# A nanobody against a MerR family transcriptional regulator

The site on this MerR family transcriptional regulator from Bacillales mixes acidic side chains with hydrophobic ones, spread across helices and loops. A binder has to cover the nonpolar surface without stranding charged groups away from water and hydrogen-bonding partners. All structures and binding outcomes here are computed from modeled complexes, not measured.

Target sequence: MKDVLTIGQLAKQANISPSAIRFYESIGIIPNPKRVNGQRRYTMETLDQLQFIQTAQSAGFNNKEIIMLLEGFDDEIIPSKRWNEMATAKCRELEEKKTKIDTMMNILSNGLQCTCSTWSECLSKVDSSGICN

Starting nanobody: QVQLQESGGGLVQPGGSLRLSCAASGRISSTVYWSWFRQAPGKEREFVAVASGLFGNTFYADSVQGRFTVSRDDAKNTVYLQMNSLKPEDTAVYYCAIEGGLFSRSPYEYWGQGTQVTVSA

Numbering is sequential along each chain rather than by an antibody scheme. Residues belong to the nanobody unless marked as the target's.

## CDR2 and CDR3 against the target helices

With F55V/N57I, the first design is predicted to grip the target far worse than the starting nanobody. In CDR2, F55 lies against target D48, Q51 and F52, while N57 hydrogen-bonds to target D48 and Q51. Valine has less reach, and isoleucine cannot make those bonds. No reliable pose emerges, and the starting sequence remains the working design.

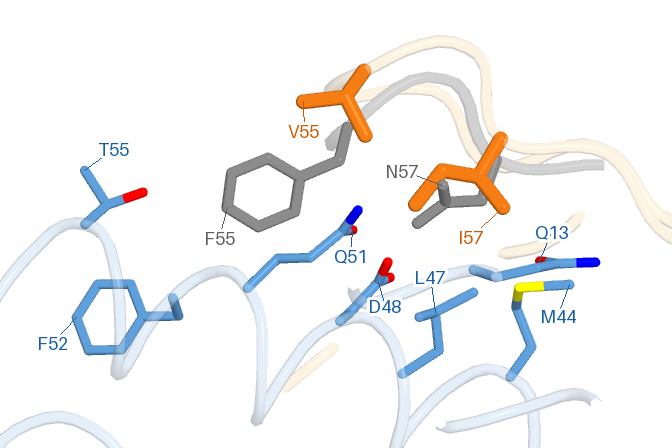
N57I and F55V overlaid on the earlier pose near target D48, Q51 and F52, with old side chains gray, new ones orange and target residues blue. The close-ups each come from a single predicted structure, whose polar contacts are dashed; some don't hold up in repeat predictions, and the text doesn't count them.

The predicted consequence of A97E/L102G/S104R, all in CDR3, is strengthened binding. Glycine gives up the packing of L102 against target D48, Q49 and L70. E97 and R104, at positions that lacked steady contacts, now brush target K2 and D74, respectively. Charge complementarity may help, although such light contacts explain little. This becomes the working design.

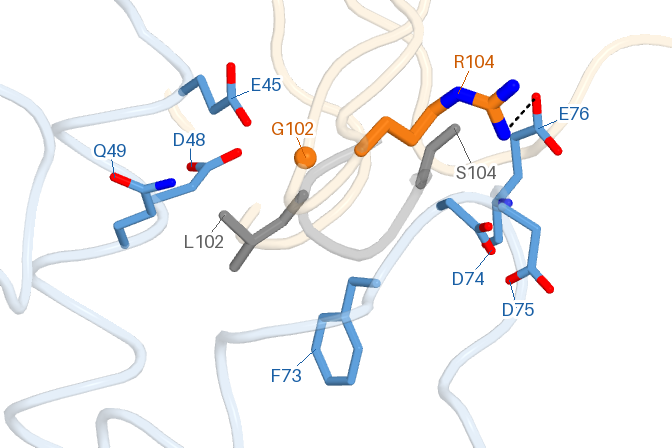
L102G and S104R beside target E45, D48, Q49 and D74.

The model says Y33I/E99L/R105H/Y108N greatly weakens the interface. In CDR1, Y33 rests on target M1, M44 and E45 and hydrogen-bonds to target D48, a bond isoleucine cannot make. In CDR3, the changes also disturb E99 against target M1 and the hydrogen bond from Y108 to target E76. The complex cannot be placed with confidence, and the design is dropped.

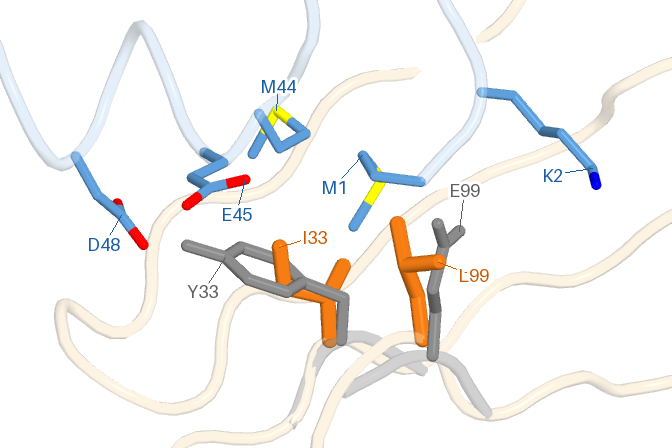
Y33I and E99L superimposed on the earlier pose near target M1, M44, E45 and D48.

## Position 59 and the interface rim

Per the model, T58A/F59V/E97L/R104Y probably lowers affinity sharply. F59 in CDR2 covers target V4, L5, Q9 and M44, a patch that valine may be too small to span. T58 bonds to target Q13 through its backbone, which alanine retains, while both recently added charges disappear. No dependable pose remains to separate these effects, and the working design stands.

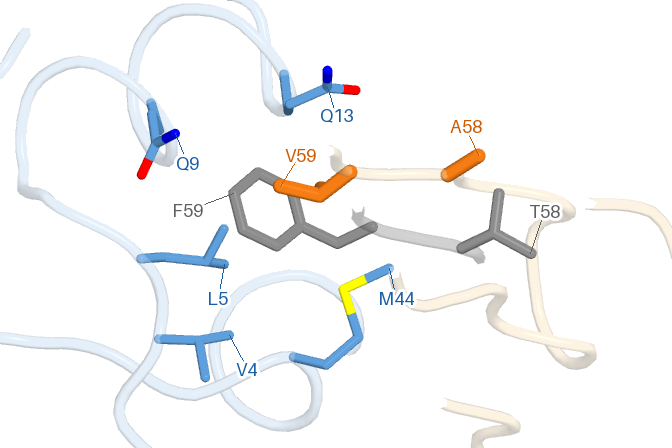
F59V and T58A with target V4, L5, Q9, Q13 and M44.

With S29N/T31V/F55M/T58D, the computed grip is much worse. S29 and T31 in CDR1 lie by target E76, F55 loses its ring, and position 58 brings a negative charge toward a largely acidic site. The binding mode is unresolved, no single cause stands out, and nothing is kept.

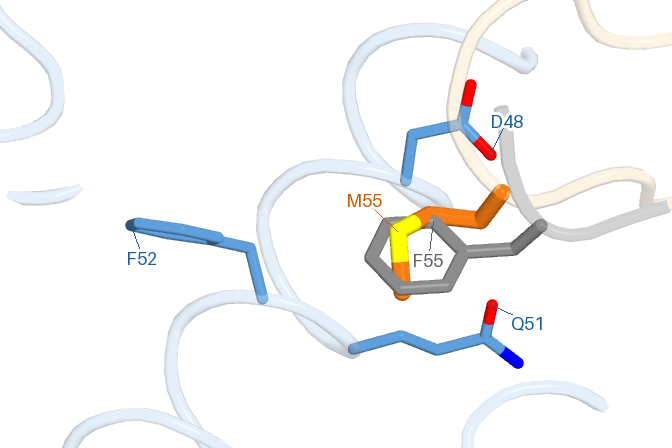
F55M next to target D48, Q51 and F52.

The expected consequence of Y33R/N57R/E99R is severely weakened binding. Arginine might seem suited to an acidic surface, but it replaces two hydrogen-bond partners of target D48, Y33 and N57, with longer, charged side chains. It also reverses the charge at position 99, beside target M1. The model finds no convincing arrangement, and the design is discarded.

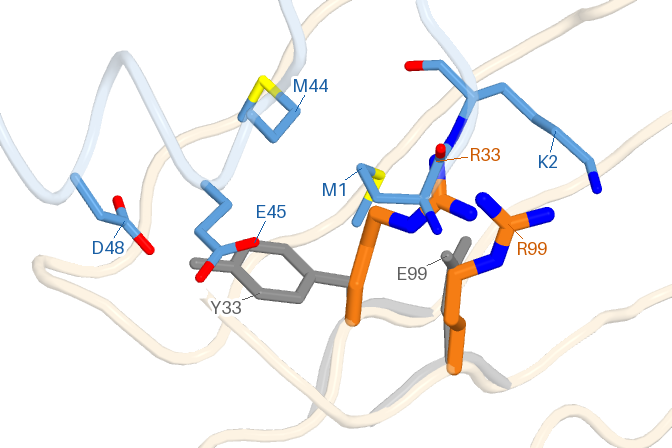
Y33R and E99R laid onto the earlier pose near target M1, K2, E45 and D48.

According to the model, S29N/T31M/F59L/F103V weakens the interface substantially, leaving the pose uncertain. S29 and T31 sit by target E76, and F103 only grazes target E45, Q49 and D74. F59 has the broadest packing of the four, so a need for its ring is plausible, though unproven. The working design is unchanged.

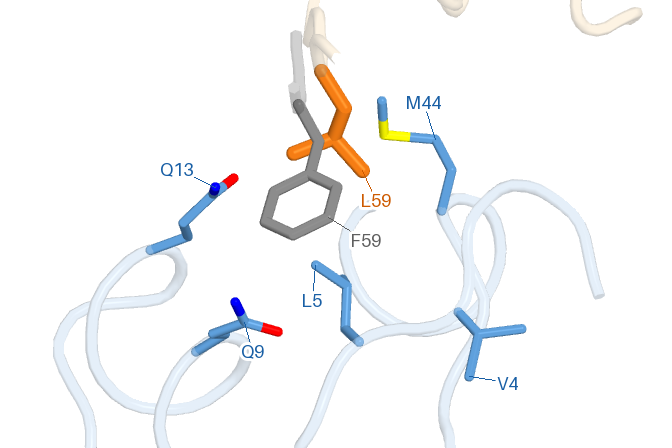
F59L facing target V4, L5, Q9 and M44.

## Around target E45 and D48

L54F/F55S/G100S/P107K probably boosts affinity, per the model. S55 trades the packing of phenylalanine for a hydrogen bond to target D48, against which F54 packs as leucine did. S100 and K107 make no steady contact. Elsewhere, S52 and N57 settle against target M44 as F59 leaves it, and the G102 backbone bonds to target E45. The gain cannot be assigned to one substitution, and all four enter the working design.

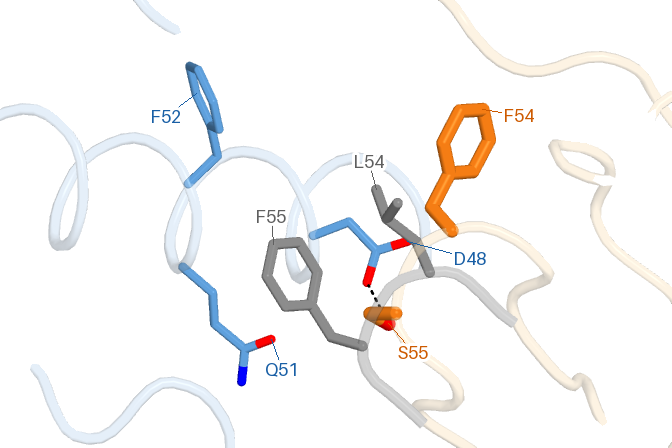
F55S and L54F alongside target D48, Q51 and F52.

With F54L/S100G/G102L/R104S, four returns to starting residues, the predicted grip is about the same. L102 packs against target E45, D48 and Q49 in place of the glycine backbone bond. A salt bridge from R104 to target D75 is lost, while K107 gains one to target E45. These exchanges may offset each other, and the working design is retained.

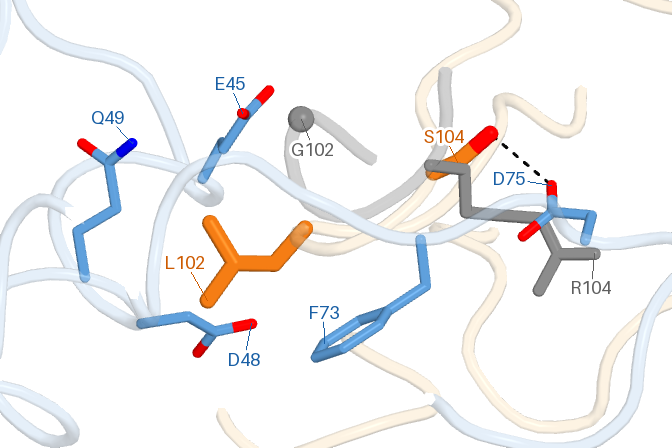
G102L and R104S near target E45, D48, Q49 and D75, with the old binder laid onto the new pose.

The modeled consequence of Y33V/N57Y/E109P is much weaker binding, without a trustworthy pose. Valine removes the Y33 hydrogen bond to target D48, and tyrosine puts a large ring where N57 bonds to target D48 and Q51. E109 has no steady contact, although proline could distort CDR3. These substitutions are not carried forward.

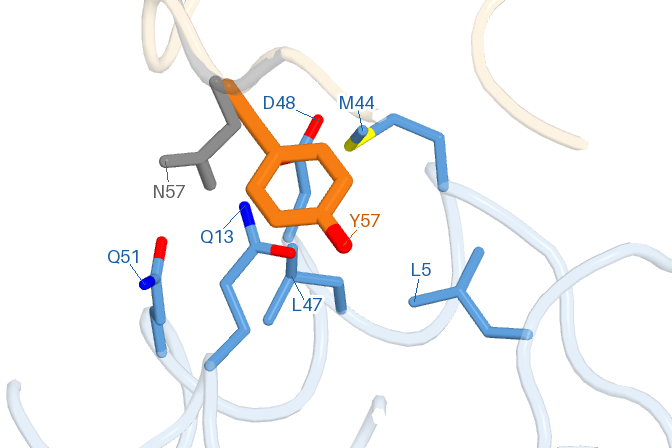
N57Y overlaid on the earlier pose among target M44, L47, D48 and Q51.

The model indicates that S52Y/G102I badly weakens the interface, and it settles on no clear pose. S52 in CDR2 fits against target M44 and hydrogen-bonds to target D48, where tyrosine may lack room. G102 bonds to target E45 through its backbone. The earlier tolerance of leucine at 102 casts suspicion on S52Y, but β-branched isoleucine could also strain the loop. Neither is kept.

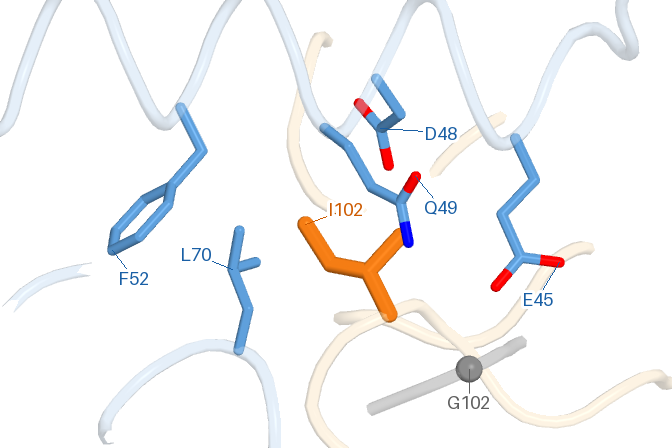
G102I near target E45, D48 and Q49.

## The target loop around F73

Per the model, S55M/F103W probably does not alter affinity. M55 replaces the hydrogen bond to target D48 with packing against target D48 and Q51. W103 keeps the contacts of phenylalanine with target L70 and F73, extends to target Q49 and F52, and adds hydrogen bonds to target E45 and L70. However, S52 and N57 leave target M44, and G102 loses its bond. The added contacts bring no net benefit, so the working design stays.

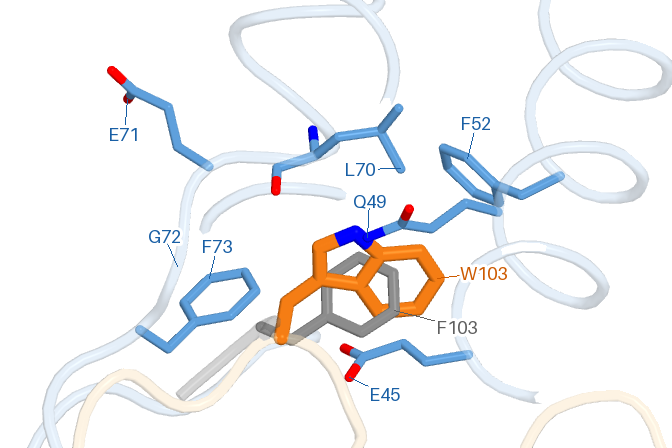
F103W among target E45, Q49, F52, L70 and F73.

With S55F/R105K, the modeled grip is again about the same. F55 recovers its packing on target D48, Q51 and F52. K105 stays against target G72, exchanging the arginine's hydrogen bond there for a backbone pairing with target F73. Position 55 thus appears to accept either packing or hydrogen bonding. The working design is not replaced.

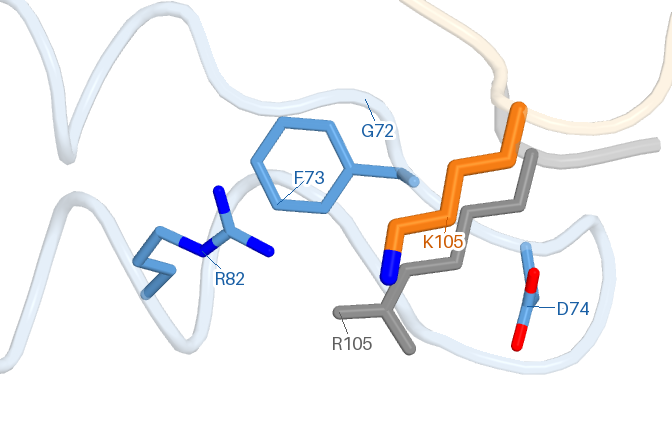
R105K by target G72, F73, D74 and R82.

## The target's N terminus

The computed consequence of E99Y/Y108W is stronger binding. Y99 gives up the glutamate's salt bridge to target K2 but still packs against it, and an aromatic ring suits the long hydrocarbon stem of lysine. W108 lightly touches target D75, where tyrosine had no steady contact. Framework D62 gains a hydrogen bond to target Q9, while G102 loses its bond to target E45. The contacts only partly explain the result, and the pair joins the working design.

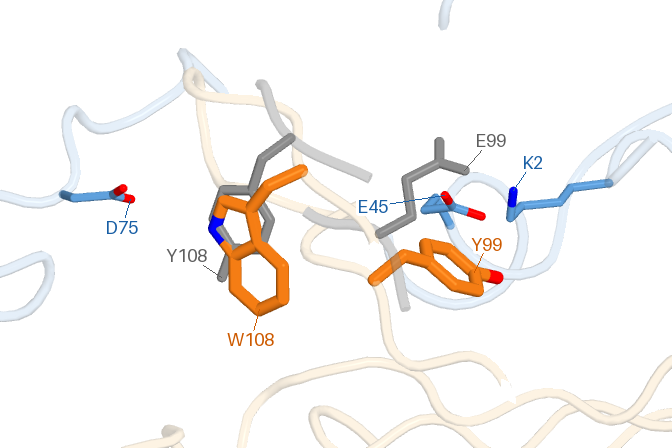
E99Y and Y108W with target K2, E45 and D75.

The model says F54Y/Y99K/R104Q/W108K weakens the interface considerably. Y54 packs on target D48, but K99 places a positive charge against target K2, and a salt bridge from E109 to that lysine disappears. Q104 loses the salt bridge to target D75, K108 makes no steady contact, and D62 releases target Q9. Poorer charge matching is a likely contributor, and the design is set aside.

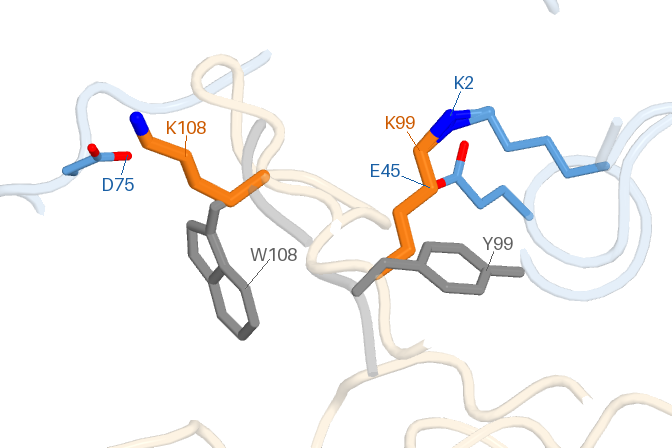
Y99K and W108K near target K2, E45 and D75.

Per the model, Y33R/Y99R probably lowers affinity steeply. Arginine replaces both the ring that packs on target M44 and E45 while bonding to target D48, and the ring beside target K2, where repulsion is plausible. No pose is well supported, so the working design holds.

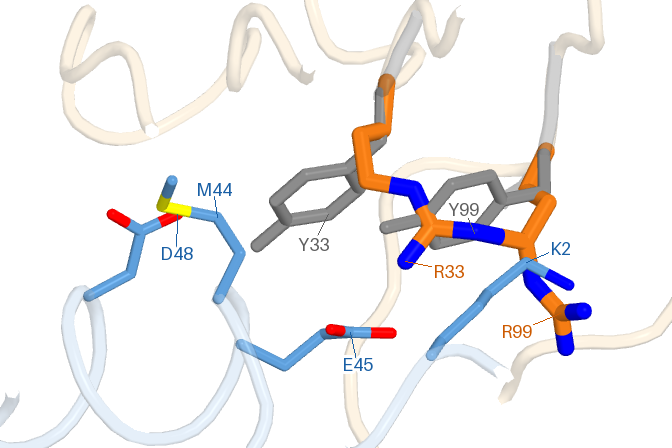
Y33R and Y99R superimposed on the earlier pose near target K2, M44, E45 and D48.

## What the target asks of a binder

The best design carries L54F/F55S/A97E/E99Y/G100S/L102G/S104R/P107K/Y108W. It is predicted to bind far better than the starting nanobody, with moderate confidence in the modeled interface.

Final sequence: QVQLQESGGGLVQPGGSLRLSCAASGRISSTVYWSWFRQAPGKEREFVAVASGFSGNTFYADSVQGRFTVSRDDAKNTVYLQMNSLKPEDTAVYYCEIYSGGFRRSKWEYWGQGTQVTVSA

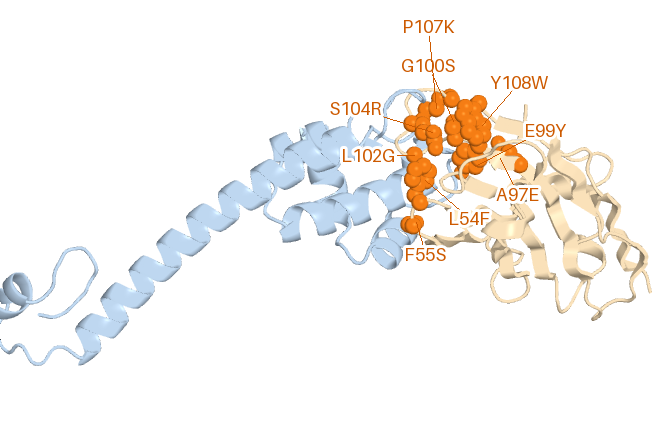
The whole final complex, with the target pale blue, the binder pale orange and side chains that differ from the start as orange spheres.

The predictions favor neutral hydrogen-bond donors around target D48: tyrosine at 33, serine at 52 and asparagine at 57. They also favor phenylalanine at 59, over target V4 and L5. Every design altering one of these positions fares far worse, although none alters it alone.

In CDR3, the favored arrangement has an aromatic residue at 103 against target F52 and L70, with its backbone paired to target F73. E97 and E109 form salt bridges with target K2, and Y99 packs against it. R104 and R105 meet target D75 and D74, though designs with serine at 104 or lysine at 105 hold level. Position 55 accepts serine, methionine or phenylalanine, and 102 accepts glycine or leucine.

The predictions argue against a positive charge at 99, bulk at 52 or 57, and smaller aliphatic residues at 33 or 59. Despite the target's acidity, they favor basic residues by its acidic loop rather than in place of the neutral donors around target D48.